Mutational analysis of a minibinder designed against an archaeal CN hydrolase domain

The target is a CN hydrolase domain-containing protein from Archaea, and the sequence used may represent a single domain of it. The binder is a 93-residue miniprotein. All structures here are computed, and the effect of each mutation on binding is likewise judged by calculation rather than measured.

Target sequence: MLVELAQIDIELGNKEANLDKAVRIIEESNADLILFPELFTTGFDFNNLADLAEPLNGRTIERISDICEKSIVAGSIIEDSNMWLYNTFVLIDNTGVIGKYRKIHLFDREKHYLSAGDDISVCANFPTLRKKHWEPLIKARAIENQFFVIACNRVGKDRVSEYFGRSIAVDPWGDVLTLGDGGEEILRCRVDRKMVREIRKGFPVLRDIRIR

Starting binder sequence: GEKNFTLIAEETEEDGKHYLDIILDFEGEKATVRVKTSPDFDIEDYKDEIAFINNLGKKRAREHDDKKLVVKVVAEFAKMIFESLGFEVEISN

Structure prediction before any mutation:
Amino acid sequence: MLVELAQIDIELGNKEANLDKAVRIIEESNADLILFPELFTTGFDFNNLADLAEPLNGRTIERISDICEKSIVAGSIIEDSNMWLYNTFVLIDNTGVIGKYRKIHLFDREKHYLSAGDDISVCANFPTLRKKHWEPLIKARAIENQFFVIACNRVGKDRVSEYFGRSIAVDPWGDVLTLGDGGEEILRCRVDRKMVREIRKGFPVLRDIRIR
Amino acid sequence: GEKNFTLIAEETEEDGKHYLDIILDFEGEKATVRVKTSPDFDIEDYKDEIAFINNLGKKRAREHDDKKLVVKVVAEFAKMIFESLGFEVEISN
């Protein structure tokens, strides 16, 4: 499975430009999974989020879904649903949204993971920790759960924050598959999902944990 | 726009206790979001949050005719925002 991490800058509040950029990246890609940063179409344009929000059957999802041929696209948008606003991480294919996760609090800065089965964990949240803490925590999650962790961060800055990139993919042994620097970059790696099954047979850590 | 939603944010003091009161009014339907604050509270530090709540209220008022529901939803959203910032918040109608 070929995976891309779109470590990009995001123009605050400029949904059209950000979406055009995302569309170009998707159209030029041959990856099976393309991961974008949290709120990749709007950024945290705090004062304007209400006006920027869309339903999951809105124009943003429609434009992305219309150009998904073989790729699954992952990222988050500000969702408007039943008069409430959510920061919603979505998986999108040519049929529309095929998976979603809503953050409990719209402005929650904690890392949140979306599981794709039991063998891949995806993080599209902005890291709330300084960069020295980001990488060890991602590695620990991959090792502890015996799965791949794929985490995409943006670069650049907005009114409140500066973003340092360092998007990362880690295998179930904690080995780094790819690591970005602080600039705009499309990172690529191969994820072999059979590796998860092989490691779990040899080291059944999850079987030693009681079911919760 | 054509529907009258207003937000007034005021610092208040009652019996030595300090508050931020966010008063929402959609064509006569009202709610007050009361944030418990302190003497060193500065409303200017939270102008972005207040602006967001105002913009949300105006958007919901354009989209929906149910004044009570609009005021309730906007008040609950305001409560969530200030609670996430560490404040104790009450809503009254």

The site on the target comprises a loop and short helix around Phe46 to Asp51, a strand and loop region bearing Asp80, Met83, Trp84 and Leu85, and a loop from Ile104 to Phe107. The binder presents two helices to it. In the starting design, the first carries Phe52, Asn55, Leu56, Lys59 and Arg60, and the second carries Glu76, Phe77 and Met80. Each trial modifies the current lead, which is the best design so far and initially the starting sequence.

Trial 1 combines K59Y/E76R, and in their presence predicted binding appears greatly diminished. In the current lead, binder Lys59 lies against target Ala50 and Asp51 and forms a salt bridge with Asp80, while binder Glu76 contacts target Trp84. The variant cannot be placed reliably on the target. Tyrosine cannot supply the salt bridge, which may contribute, but the effects of the two mutations cannot be separated. Neither is kept.

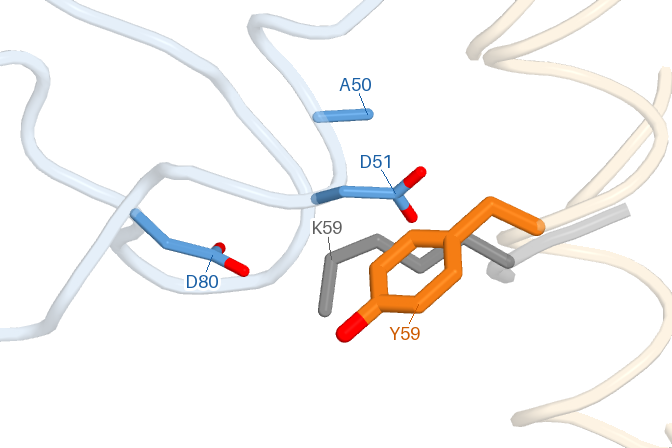
K59Y is shown with the old side chain in gray, the new one in orange, and target Ala50, Asp51 and Asp80 in blue. These views use one predicted model apiece and draw its polar contacts as dashes; the text goes by what most predictions agree on, which may be fewer bonds.

When L56I is introduced into the current lead in trial 2, predicted binding declines. Binder Leu56, on the first helix, rests against target Ala50 and Leu85, whereas the position of the mutant on the target is uncertain. Isoleucine is similarly hydrophobic but branches closer to the backbone, suggesting that shape matters here. Leucine stays.

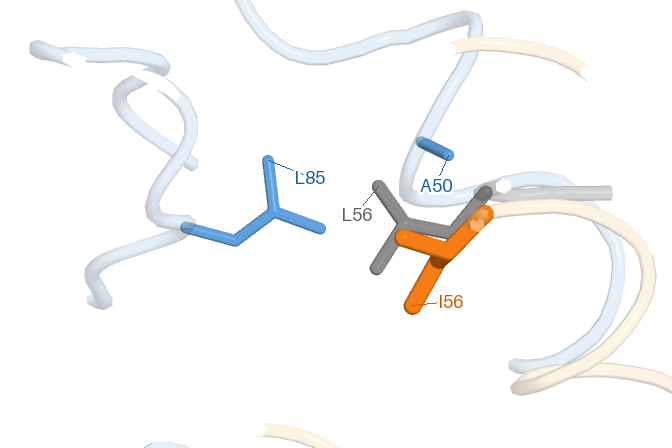
L56I is shown with target Ala50 and Leu85.

The R60V mutant of trial 3 should bind far less avidly than the current lead, according to the prediction. Binder Arg60 forms a salt bridge with target Asp80, lies along Met83 and hydrogen-bonds to its backbone. No dependable arrangement emerges for the mutant, but a short, nonpolar valine could provide neither polar interaction, a likely reason for the loss. Arginine is retained.

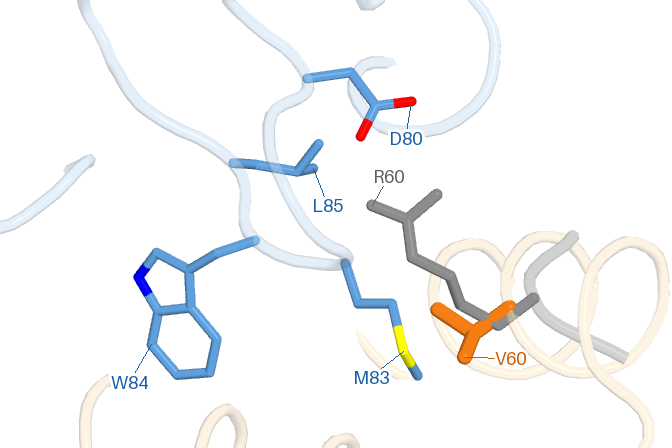
R60V is shown with target Asp80, Met83, Trp84 and Leu85.

Benchmarked against the current lead, the K59R variant of trial 4 ranks lower for predicted binding. Arginine preserves the charge that pairs binder Lys59 with target Asp80, yet the modelled complex is uncertain. Charge alone therefore seems insufficient, perhaps because the broader guanidinium group fits poorly beside target Ala50 and Asp51. The mutation is discarded.

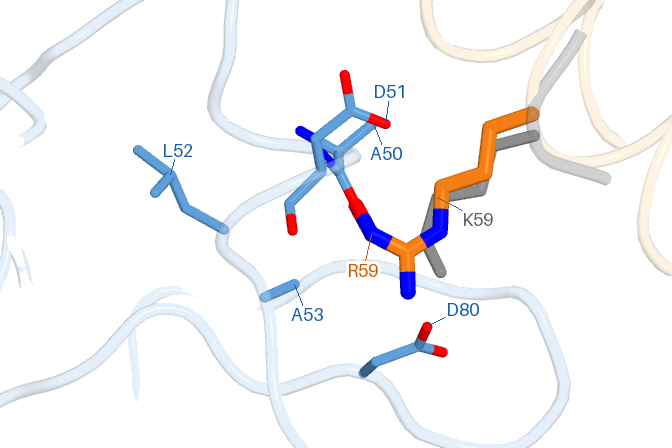
K59R is shown with target Ala50, Asp51, Leu52, Ala53 and Asp80.

In trial 5, incorporating L56Q is predicted to reduce affinity sharply. A polar amide replaces the binder leucine that meets target Ala50 and Leu85, and the binding geometry is again unresolved. Together with L56I, this suggests that the position needs both nonpolar character and a suitable shape, with polarity the more costly departure. Leu56 remains.

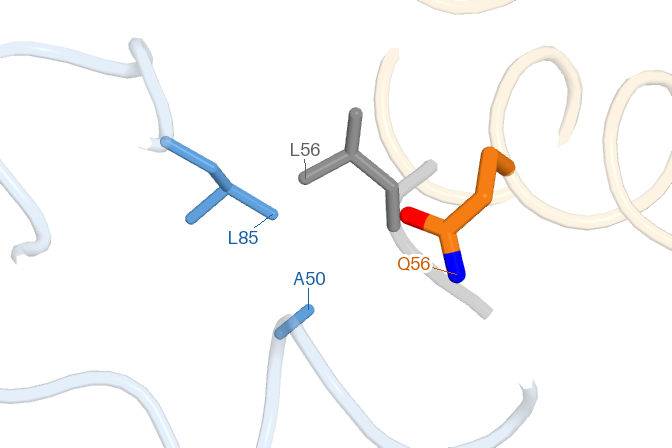
L56Q is shown with target Ala50 and Leu85.

After F77Q in trial 6, the binder is expected to hold the target more tightly than the current lead does. Binder Phe77, on the second helix, contacts target Trp84, Leu85 and Leu106. Glutamine keeps the Trp84 contact and exchanges the others for a hydrogen bond to the Leu85 backbone. The first helix also adjusts: binder Glu49 reaches target Phe107 and binder Asn55 meets target Asn47 and Asn48, while binder Phe52 and Leu56 leave Ala50. Satisfying a backbone polar group plausibly outweighs the lost hydrophobic contact. This variant becomes the current lead.

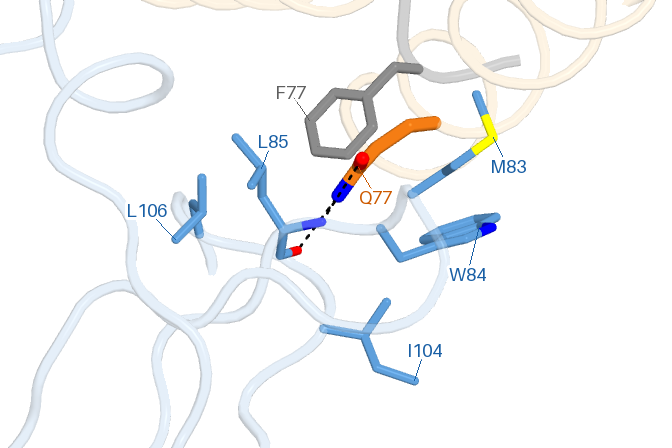
F77Q is shown with target Met83, Trp84, Leu85, Ile104 and Leu106.

In the presence of N55S, tested in trial 7, predicted binding appears essentially unaffected. Binder Asn55 hydrogen-bonds to the backbone of target Asn47, Leu49 and Ala50 and to Asp51, and also touches Asn48. Serine retains only the interactions with Asn47. Elsewhere, binder Met80 loses its backbone hydrogen bond to target His105, and binder Ile81 leaves Phe107. The contacts do not explain why these losses cost so little. The current lead is unchanged.

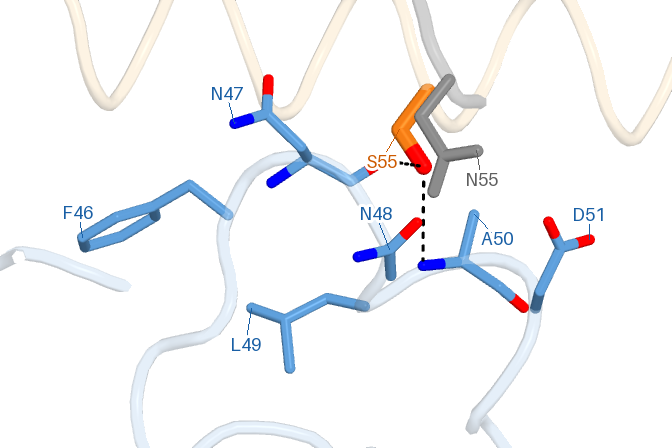
N55S is shown with target Phe46 through Asp51.

When M80K is introduced in trial 8, predicted binding holds steady. Binder Met80 contacts target Trp84, Ile104 and His105, and its backbone hydrogen-bonds to His105. Lysine preserves all but the Ile104 contact, presumably because its long aliphatic stem can stand in for methionine. With no clear gain, it is not adopted.

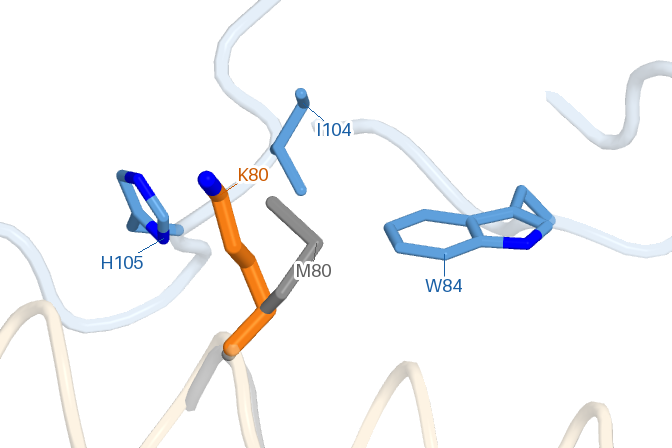
M80K is shown with target Trp84, Ile104 and His105.

The F52V mutant of trial 9 should, by calculation, bind more avidly than the current lead. Binder Phe52 sits among target Leu49, Leu85, Leu106 and Phe107, whereas valine touches Phe46 and Phe107. Binder Leu56 also regains target Ala50, and Lys59 gains a hydrogen bond to the Ala50 backbone. The smaller hydrophobic side chain may let the first helix settle more favorably against the target. F52V joins F77Q in the current lead.

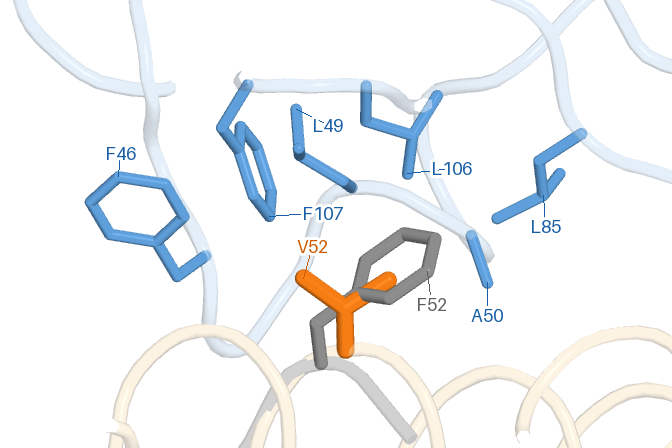
F52V is shown with target Phe46, Leu49, Ala50, Leu85, Leu106 and Phe107.

Benchmarked against the current lead, the N55S/M80Y variant of trial 10 ranks higher for predicted binding. Binder Ser55 keeps the asparagine's hydrogen bonds to the backbone of target Leu49 and Ala50 but gives up the interactions with Asn47, Asn48 and Asp51. Binder Tyr80 maintains the methionine's contact with target Trp84 and adds a hydrogen bond to the Ile104 backbone, while binder Leu56 loses Ala50. The new bond may help, but M80Y is not tested alone and N55S was neutral in a different background, so the gain belongs to the pair. Both are carried forward.

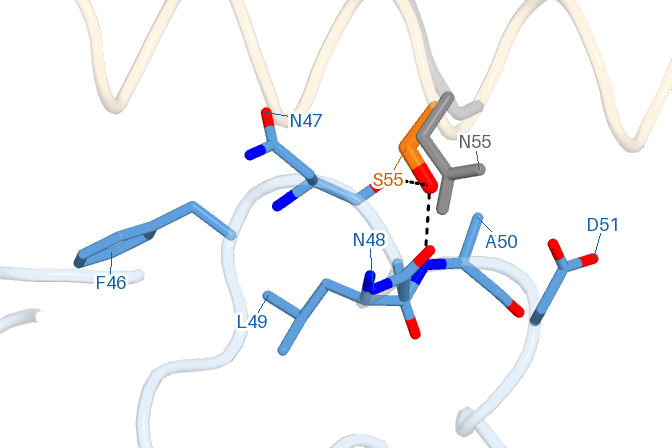
N55S is shown with target Phe46 through Asp51.

In trial 11, incorporating Q77M is predicted to reduce affinity. Methionine contacts target Trp84 and Leu85 but cannot reproduce the hydrogen bond from binder Gln77 to the Leu85 backbone. Binder Ile81 shifts from target Leu106 to Phe107, and binder Ser84 loses a backbone hydrogen bond to target His105. As with the original phenylalanine, nonpolar contact seems a poor substitute for the amide. Glutamine stays.

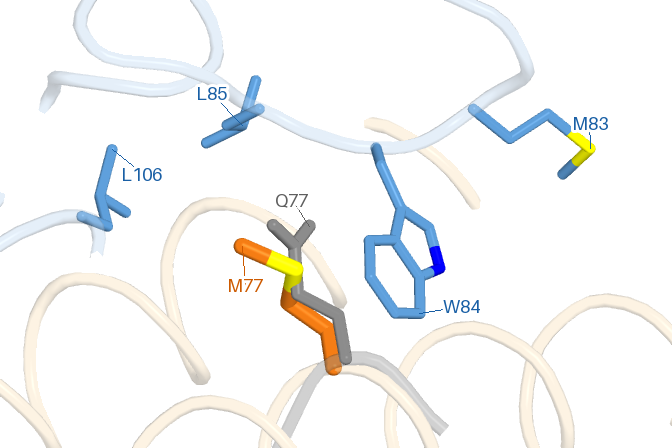
Q77M is shown with target Met83, Trp84, Leu85 and Leu106.

After Q77R in trial 12, the binder is expected to hold the target far more loosely than the current lead does. Arginine keeps both the contact with target Trp84 and the hydrogen bond to the Leu85 backbone, so that bond is not enough by itself. Binder Ile81 loses target Leu106, and the Ser84 backbone bond to target His105 disappears. A longer, charged side chain may be hard to accommodate in these largely nonpolar surroundings without disturbing the second helix. The mutation is rejected.

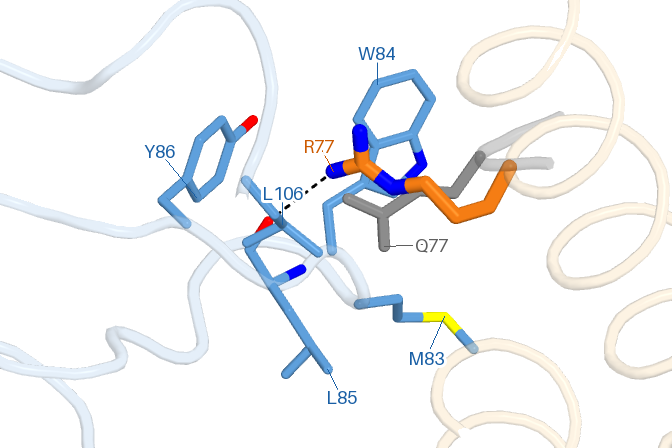
Q77R is shown with target Met83, Trp84, Leu85, Tyr86 and Leu106.

In the presence of E76F, examined in trial 13, predicted binding appears diminished. Binder Glu76 only grazes target Trp84 in the current lead, while phenylalanine makes fuller contact with it. This added aromatic contact does not account for the decline, and glutamate is kept.

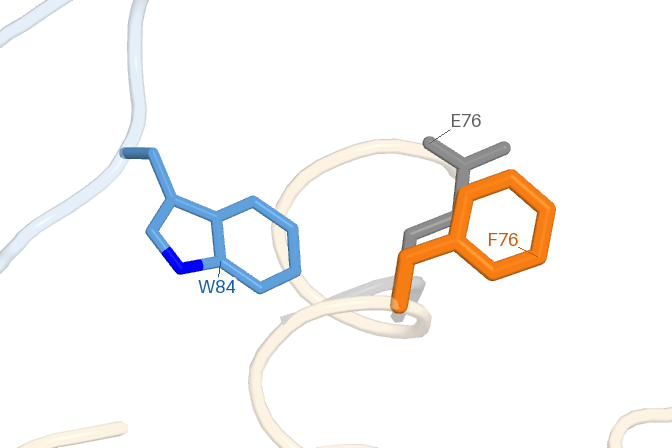
E76F is shown with target Trp84.

When S55D is introduced in trial 14, predicted binding declines steeply. Aspartate keeps the serine's hydrogen bond to the target Ala50 backbone and touches Asn47 and Asn48, but it loses the Leu49 bond and brings a negative charge close to target Asp51. Binder Ala51 parts from target Phe46 and Asn47, and binder Val52 from Leu49, although Tyr80 gains contact with Ile104. Because the similarly sized asparagine was tolerated in earlier leads, charge repulsion is the likely cause. Serine remains.

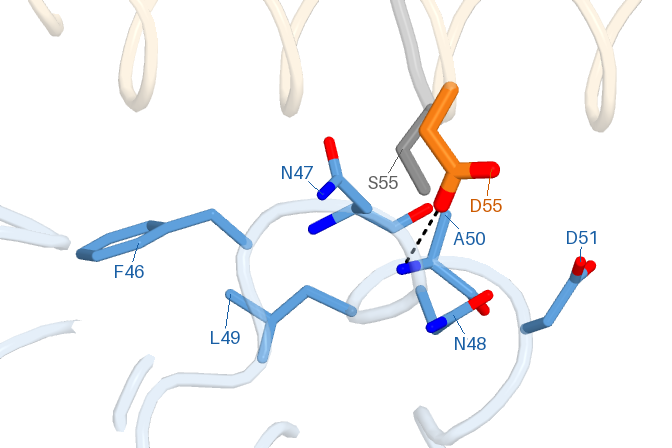
S55D is shown with target Phe46 through Asp51.

The L69M mutant of trial 15 is predicted to bind about as well as the current lead. Binder Leu69, on the second helix, touches target Met83, and methionine does the same, suggesting that either nonpolar side chain suffices. The mutation is not taken up.

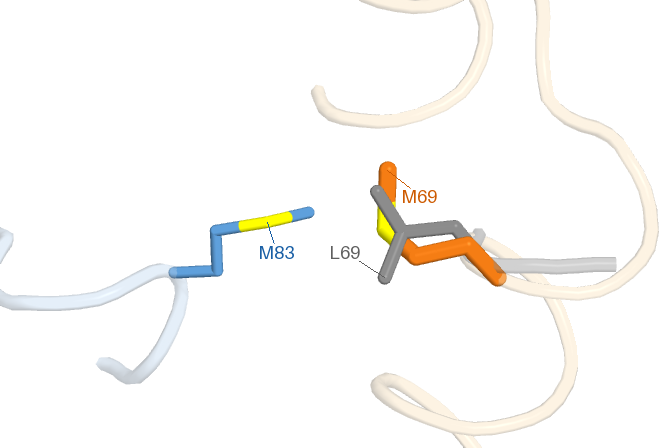
L69M is shown with target Met83.

The best design overall is that of trial 10, carrying F52V/N55S/F77Q/M80Y. It ranks far above the starting design for predicted binding, and its interface is modelled with confidence.

Final binder sequence: GEKNFTLIAEETEEDGKHYLDIILDFEGEKATVRVKTSPDFDIEDYKDEIAVINSLGKKRAREHDDKKLVVKVVAEQAKYIFESLGFEVEISN

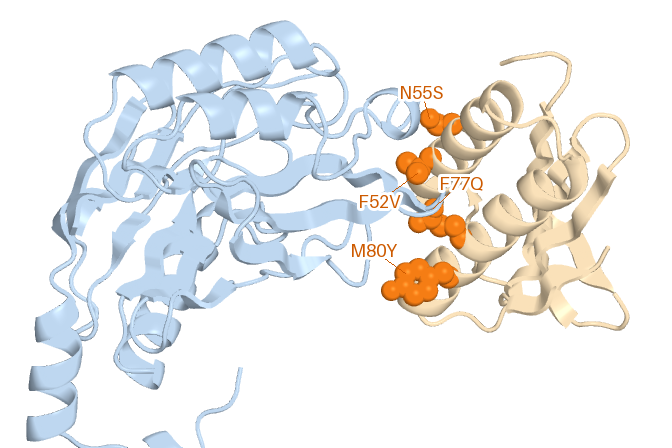
The final complex is shown with the target in pale blue, the binder in pale orange, and side chains that differ from the start as orange spheres.

For this target, the predictions favor a binder that combines well-fitted nonpolar contacts with hydrogen bonds to the target backbone. On the first helix, they favor a compact valine at position 52 against target Phe46, Leu49 and Phe107, a neutral polar residue at 55 toward the Leu49 and Ala50 backbone, leucine at 56 against Leu85, and Lys59 and Arg60 paired with Asp80. On the second helix, they favor glutamine at 77, beside target Trp84 and bonded to the Leu85 backbone. Tyrosine at 80, which reaches the Ile104 backbone, is supported in combination with Ser55, and position 69 accepts leucine or methionine against target Met83. They disfavor a negative charge at 55 near target Asp51, isoleucine or glutamine at 56, arginine at 59, valine at 60, phenylalanine at 76, and nonpolar residues or arginine at 77.